Nanobody edits against the S1 motif domain of ribosomal protein bS1

The nanobody covered a mostly hydrophobic patch of beta strands, bordered by acidic residues on one side and arginines on the other. This surface belonged to an S1 motif domain of small ribosomal subunit protein bS1 from Buchnera aphidicola subsp. Schizaphis graminum. All structures and binding effects described here were inferred by computation, not measured.

Target sequence: GAIITGIIKDFDKKTVTVKLSDGVEGNIKFSDSSRVNSEEIIKKLKIDDTILVKISNFDRKNRIINLTFH

Starting nanobody sequence: QVQLQESGGGLVQAGGSLRLSCAASGFTFSHARMGWYRQAPGKEREFVAAIIFEVSIDYADSVKGRFTISRDNAKNTVYLQMNSLKPEDTAVYYCAADIFRGDRADEYWGQGTQVTVSS

Co-folded model of the target and the binder:
């Protein structure tokens, strides 16, 4: 997958919302099996921080961009 | 107003090549997901290829290694280079745009261009 720079817009225990460009956002989703690890990651996240992400797929049904951490 | 106009379709012998173009207007082209779909008579429209930004590309298994999607943001145009064409590639090819408003996109379609591959 392509590596791109994003800006953290918001997050909760399930999802990190990342701005990719004006009007374009993607999501990093935590699975149920990784939620314990996600709590450690979430503690380190800050709104407006720059991060590197990968586009993992485009969900054609819902028309959203799914991302993973680089 | 979103507009997508396909061109470059036609009749070609099996083993040949065609390059489709889709000229886009009415939105920020460089940030949309651009794609190609096709529909043969009596079949459902199926995914062919898509490109997000300039670097994230996806292909249907049936066209991998034969088709190449690319985009030219200066010309607001997306291309589909089709090589090693087979009769089963015969279809109307549609350009599609997924135009984001935040985390979700709305889908827009062109009118289609016919590709016919003779044996």
């Amino acid at each position: 997958g392509a590596i791109i720079t994003g800006i953290i817009k918001d997050f909760d225990k399930k999802t990190v919302t990342v701005k990719l460009s004006d009007g374009v956002e993607g999501n990093i989703k935590f699975s149920d099996s990784s939620r314990v690890n996600s709590e450690e990651i979430i503690k380190k996240l800050k709104i407006d921080d720059t991060i590197l992400v990968k586009i993992s797929n485009f969900d054609r049904k819902n028309r959203i961009i799914n991302l993973t951490f680089h | 107003q979103v507009q997508l106009q396909e061109s470059g379709g036609g009749l070609v012998q099996a083993g040949g090549s065609l390059r489709l173009s889709c000229a886009a207007s009415g939105f920020t082209f460089s940030h949309a997901r651009m794609g190609w779909y096709r529909q043969a008579p009596g079949k459902e429209r199926e995914f062919v290829a898509a490109i997000i930004f300039e670097v994230s590309i996806d292909y249907a298994d049936s066209v991998k290694g034969r088709f190449t999607i690319s985009r030219d943001n200066a010309k607001n145009t997306v291309y589909l280079q089709m090589n090693s064409l087979k009769p089963e590639d015969t279809a109307v090819y549609y350009c599609a745009a997924d135009i984001f408003r935040g985390d979700r996109a709305d889908e827009y379609w062109g009118q289609g261009t016919q590709v016919t591959v003779s044996s």

Numbering ran sequentially along each chain rather than by an antibody scheme. The binder's CDR1 loop supplied His31 and Arg33 to the interface, while CDR2 set Ile52 and Phe53 against aliphatic side chains. CDR3 placed Phe100 on the hydrophobic patch, made backbone hydrogen bonds, and formed salt bridges from Asp98 and Glu107 to target Arg63. Each trial edited the best binder so far, called the incumbent.

Trial 1 combined Ile52 to Met with Gly102 to Tyr in CDR3. Ile52 had rested on target Ile55 and Ile65, and Gly102 had made backbone-to-backbone hydrogen bonds with target Gly23 and Glu25. Predicted binding was weaker. No reliable model of the complex emerged, and neither edit could be blamed alone.

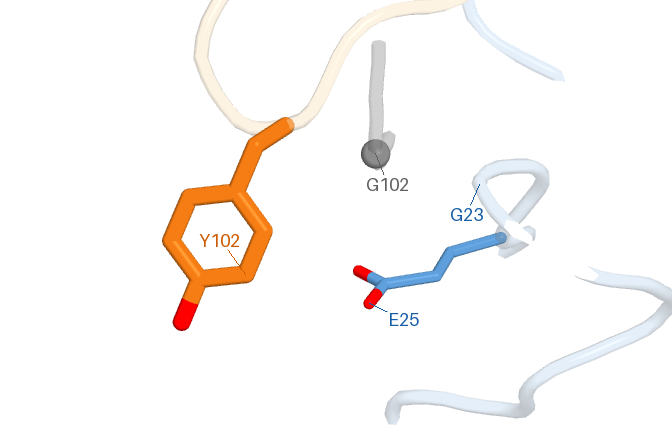
Gly102 to Tyr is overlaid on the earlier pose, with the old residue gray, the new one orange, and target Gly23 and Glu25 blue. In every panel, a dashed line is a polar contact in that particular model; a bond that most other predictions lack is treated as absent in the text.

Trial 2 changed only Gly102 to His, at the same backbone pairing. It scored below the incumbent and could not be placed with confidence. Glycine allows close approach and unusual backbone angles, either of which a side chain might have prevented.

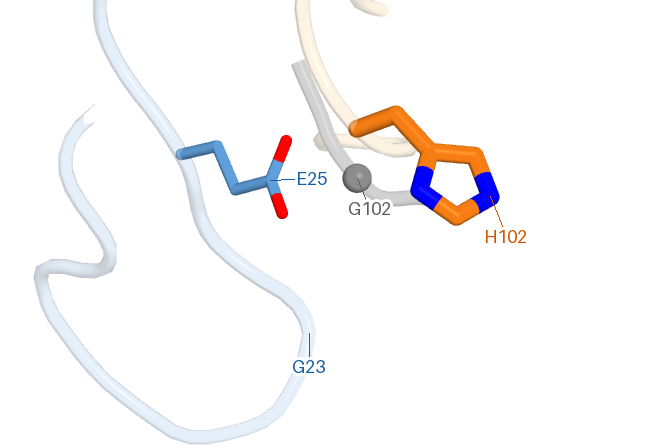
Gly102 to His is shown with target Gly23 and Glu25.

Trial 3 changed Ile52 to Leu, moving the branch point of the side chain that touched target Ile55 and Ile65. Predicted binding was stronger, and this design became the incumbent. Leu52 kept only the Ile65 contact, while binder Arg104 gained one with target Ile64. Leucine's shape may have let the loops settle more favorably.

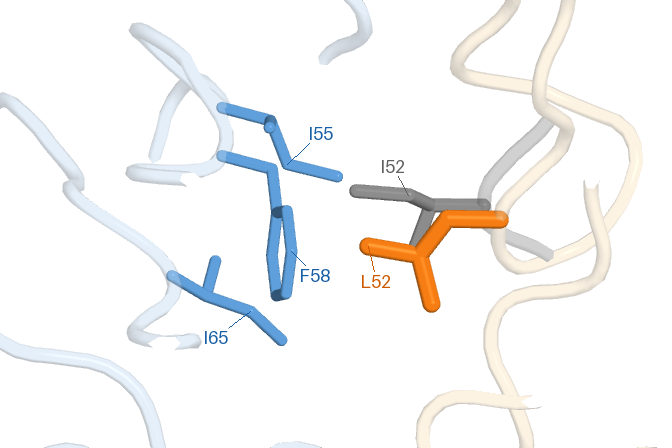
Ile52 to Leu is shown with target Ile55, Phe58 and Ile65.

Trial 4 reversed a charge with Arg33 to Glu. The arginine had lain against target Phe58, near the similarly charged target Arg60. The variant came out far behind in the prediction. Its placement was uncertain, so no contacts explained why an apparently complementary charge fared poorly.

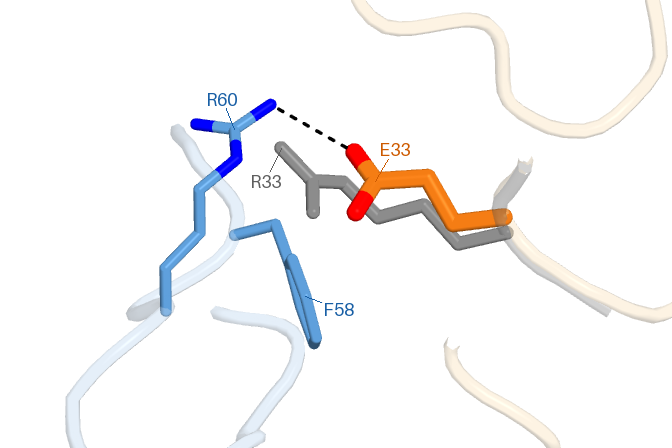
Arg33 to Glu appears beside target Phe58 and Arg60.

Trial 5 changed Phe100 to Gln, removing a ring that touched target Val24, Phe58 and Ile65. The edit was predicted to be severely damaging, and no dependable pose was found. A polar amide was probably a poor substitute among three hydrophobic partners.

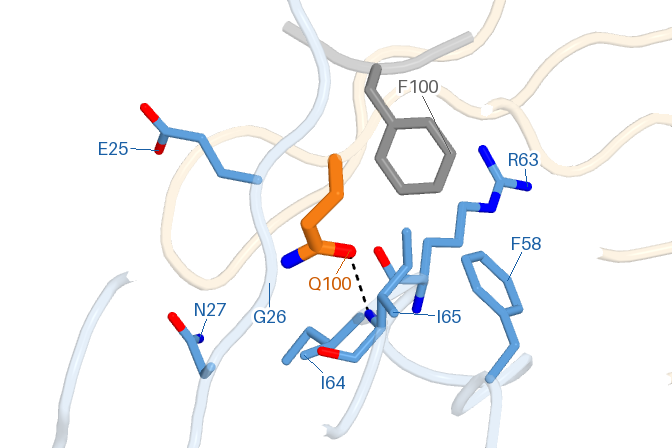
Phe100 to Gln appears among target residues including Phe58, Arg63 and Ile65.

Trial 6 made Gly102 to Tyr on its own, opposite the backbone of target Gly23 and Glu25. Predicted binding was much weaker than for the Leu52 incumbent. The binding geometry was unresolved, but tyrosine alone sufficed for a loss, perhaps by crowding the paired backbones.

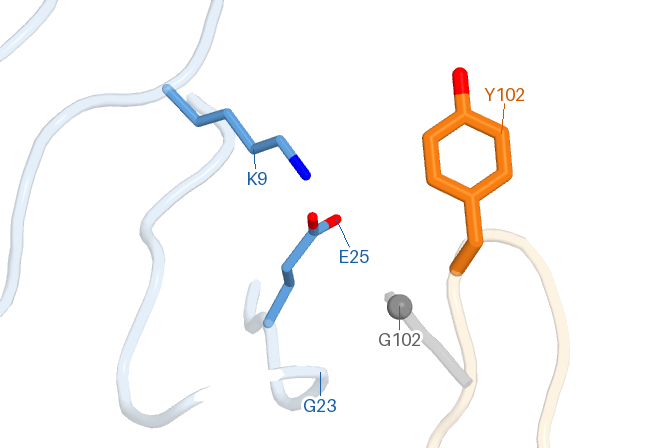
Gly102 to Tyr is overlaid on the earlier pose near target Lys9, Gly23 and Glu25.

Trial 7 put a flexible chain at that same backbone contact, with Gly102 to Met. It scored far below the incumbent, again without a trustworthy pose. The difficulty therefore seemed to extend beyond rigid rings.

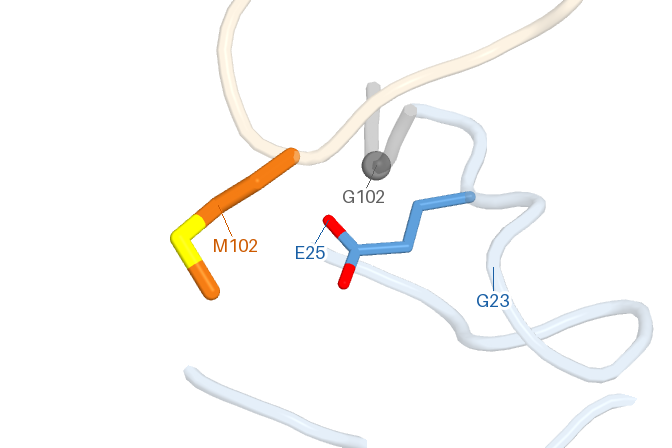
Gly102 to Met is overlaid on the earlier pose near target Gly23 and Glu25.

Trial 8 changed Phe100 to Asp, where the ring had met target Val24, Phe58 and Ile65. This variant was expected to be a much weaker binder. It could not be positioned reliably, and burying a short, charged group on that patch would probably have been costly.

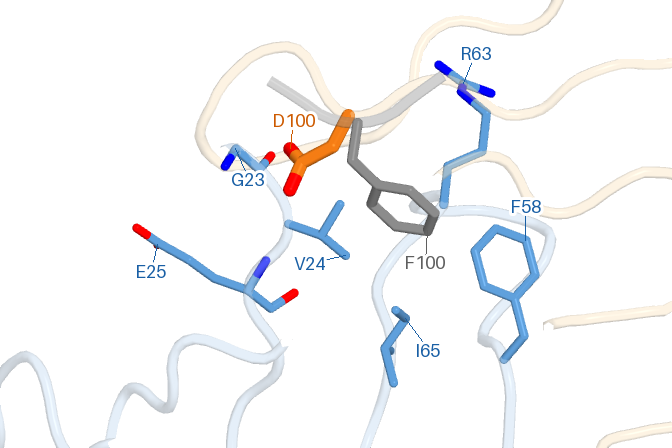
Phe100 to Asp is overlaid on the earlier pose near target Val24, Phe58 and Ile65.

Trial 9 offered the same three target residues a hydrophobic partner, with Phe100 to Ile. The design came out far behind in the prediction, with no convincing placement. Hydrophobicity alone was apparently insufficient, suggesting that the ring's reach or flat face mattered.

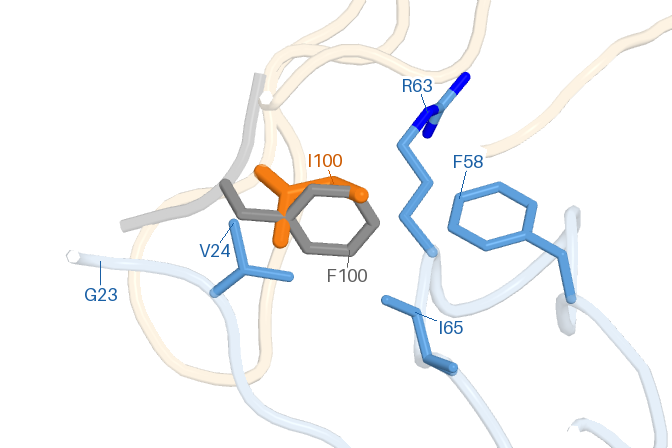
Phe100 to Ile appears among target residues including Val24, Phe58 and Ile65.

Trial 10 paired Asp103 to Ser with Asp106 to Tyr in CDR3. Asp103 had sat near the negative charge of target Glu25, and Asp106 had grazed target Arg63. Together the edits were predicted to be highly damaging. With no reliable complex and two simultaneous changes, the cause remained open.

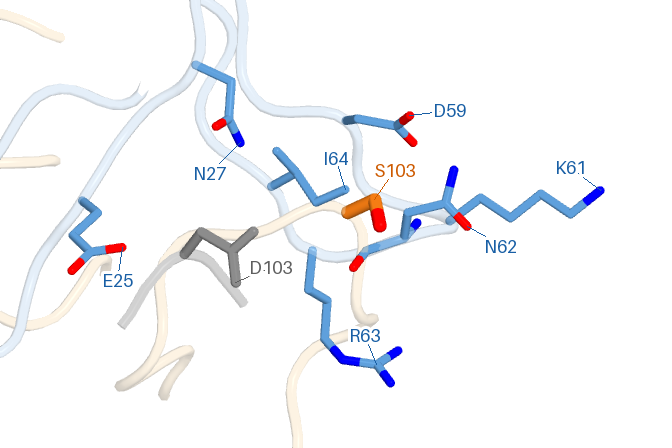
Asp103 to Ser is overlaid on the earlier pose, with target residues including Glu25, Asn27 and Arg63.

Trial 11 changed Ala105 to Glu, at a CDR3 position whose backbone hydrogen-bonded to target Arg63. Predicted binding was far weaker, and the pose was uncertain. The larger side chain may have disturbed that backbone pairing, outweighing any attraction to the arginine.

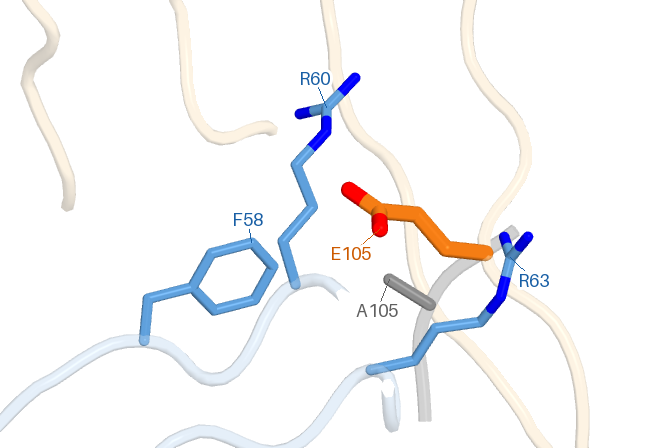
Ala105 to Glu is shown with target Phe58, Arg60 and Arg63.

Trial 12 combined Arg33 to Ile with Glu107 to Lys. Arg33 had leaned on target Phe58, while Glu107 only brushed target Arg63 in this incumbent. The pair was predicted to be tolerated, scoring about level, and was not carried forward. Ile33 touched target Phe58 and Ile65, and Lys107 lay against target Arg63. Binder Phe53, Ile57 and Asp58 gained contacts, the last a salt bridge to target Arg60, while binder His31, Leu52 and Ser56 each lost one. These shifts may have cancelled out.

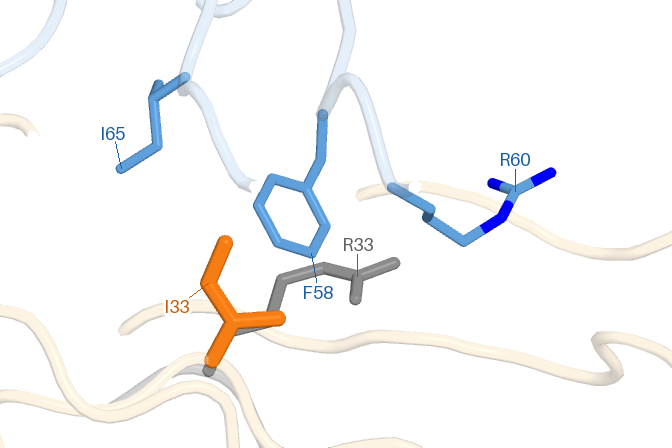
Arg33 to Ile is shown with target Phe58, Arg60 and Ile65.

Trial 13 changed Arg101 to Ser, at a CDR3 position that scarcely reached target Gly23. It came out ahead in the prediction, so Ser101 joined Leu52 in the incumbent. Serine made the same marginal contact, but binder Arg104 no longer sat close to target Arg63. The benefit may have been indirect, through reduced repulsion.

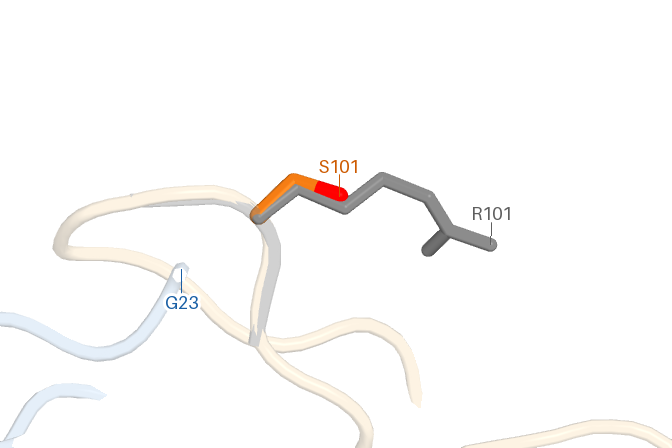
Arg101 to Ser appears beside target Gly23.

Trial 14 combined His31 to Asn with Asp103 to Ala. His31 had touched target Ser21, Asp22 and Val24, hydrogen-bonding to the Asp22 backbone, while Asp103 had pressed against target Glu25. Predicted binding was stronger, and both edits were kept. Asn31 retained the backbone bond and the Val24 contact and added a hydrogen bond to target Ser21. Ala103 made only light contacts and brought no charge near target Glu25. Either improved hydrogen bonding or relieved repulsion could have helped, but the trial did not separate them.

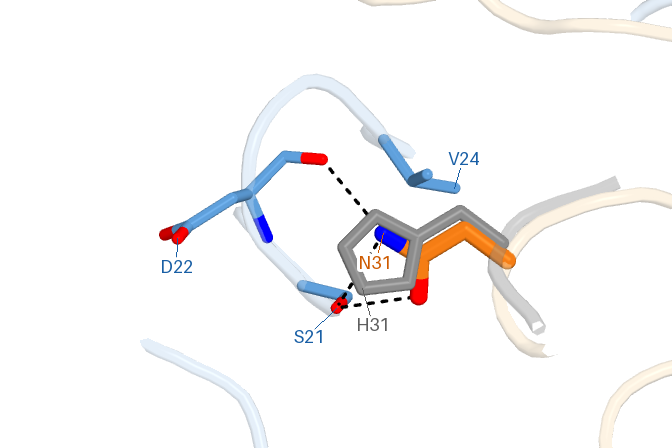
His31 to Asn is shown with target Ser21, Asp22 and Val24.

Trial 15 changed Gly102 to Val, where the backbone still paired with target Gly23 and Glu25. It scored far below the new incumbent and yielded no credible pose. Even this smaller, branched replacement seemed incompatible with the space or backbone shape available.

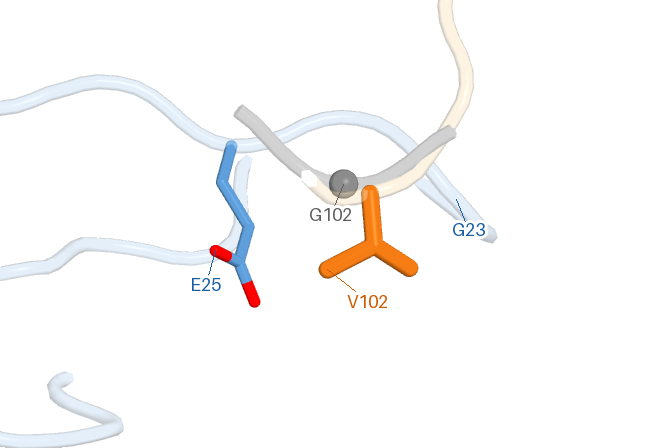
Gly102 to Val appears beside target Gly23 and Glu25.

Trial 16 changed Arg33 to Met, neutralizing a residue that rested on target Phe58 near target Arg60 and Arg63. The variant was expected to be a weaker binder. Met33 kept the Phe58 contact, but binder Ser56 lost its contact with target Ile55. Arginine may have helped seat the binder despite the nearby positive charges.

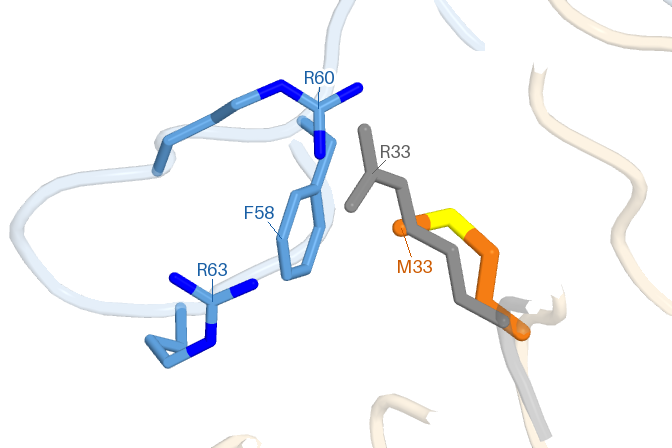
Arg33 to Met is shown with target Phe58, Arg60 and Arg63.

Trial 17 repeated Arg33 to Glu on the current incumbent, at the same contact with target Phe58. Predicted binding was much weaker. Glu33 kept that contact and formed a salt bridge with target Arg60, while binder Ser56 again parted from target Ile55. These contacts did not explain the size of the loss, a reminder that an added salt bridge need not improve a whole interface.

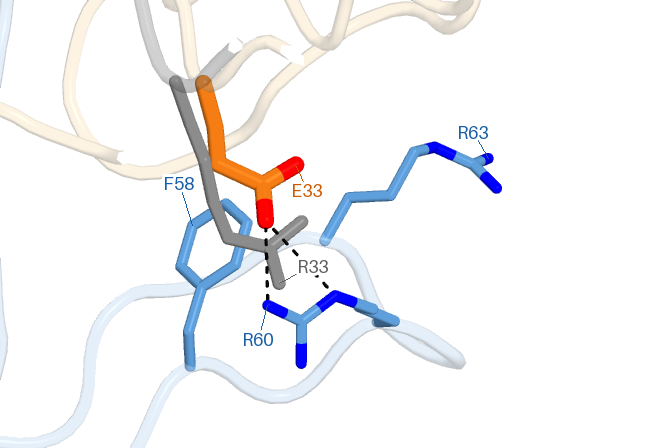
Arg33 to Glu is shown with target Phe58, Arg60 and Arg63.

The best design overall came from trial 14 and carried His31 to Asn, Ile52 to Leu, Arg101 to Ser and Asp103 to Ala. Its predicted binding was much stronger than that of the start, with moderate confidence in the modelled interface.

Final nanobody sequence: QVQLQESGGGLVQAGGSLRLSCAASGFTFSNARMGWYRQAPGKEREFVAAILFEVSIDYADSVKGRFTISRDNAKNTVYLQMNSLKPEDTAVYYCAADIFSGARADEYWGQGTQVTVSS

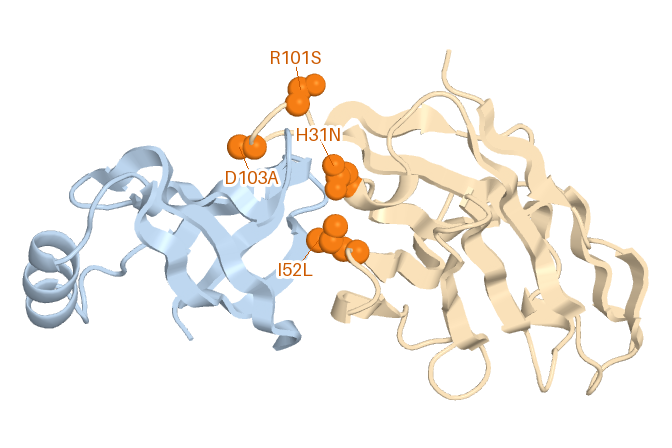
The final complex is shown with the target pale blue, the binder pale orange, and side chains that differ from the start as orange spheres.

The predictions favored a binder that covered the hydrophobic patch and preserved CDR3's backbone pairing. That meant aromatic Phe100 against target Val24, Phe58 and Ile65, Gly102 beside target Gly23 and Glu25, and small Ala105 at target Arg63. Leucine suited binder position 52, and no replacement tried improved on Arg33. Binder Phe53 on target Ile4, Leu20 and Val24, and the salt bridges from binder Asp98 and Glu107 to target Arg63, also supported the model, though none was tested alone.

Around that core, the predictions favored small, neutral residues at binder positions 101 and 103 and hydrogen-bonding asparagine at 31, the latter two judged only as a pair. They disfavored adding bulk at 102, removing the ring at 100, and placing glutamate at 33 or 105, even with a target arginine nearby.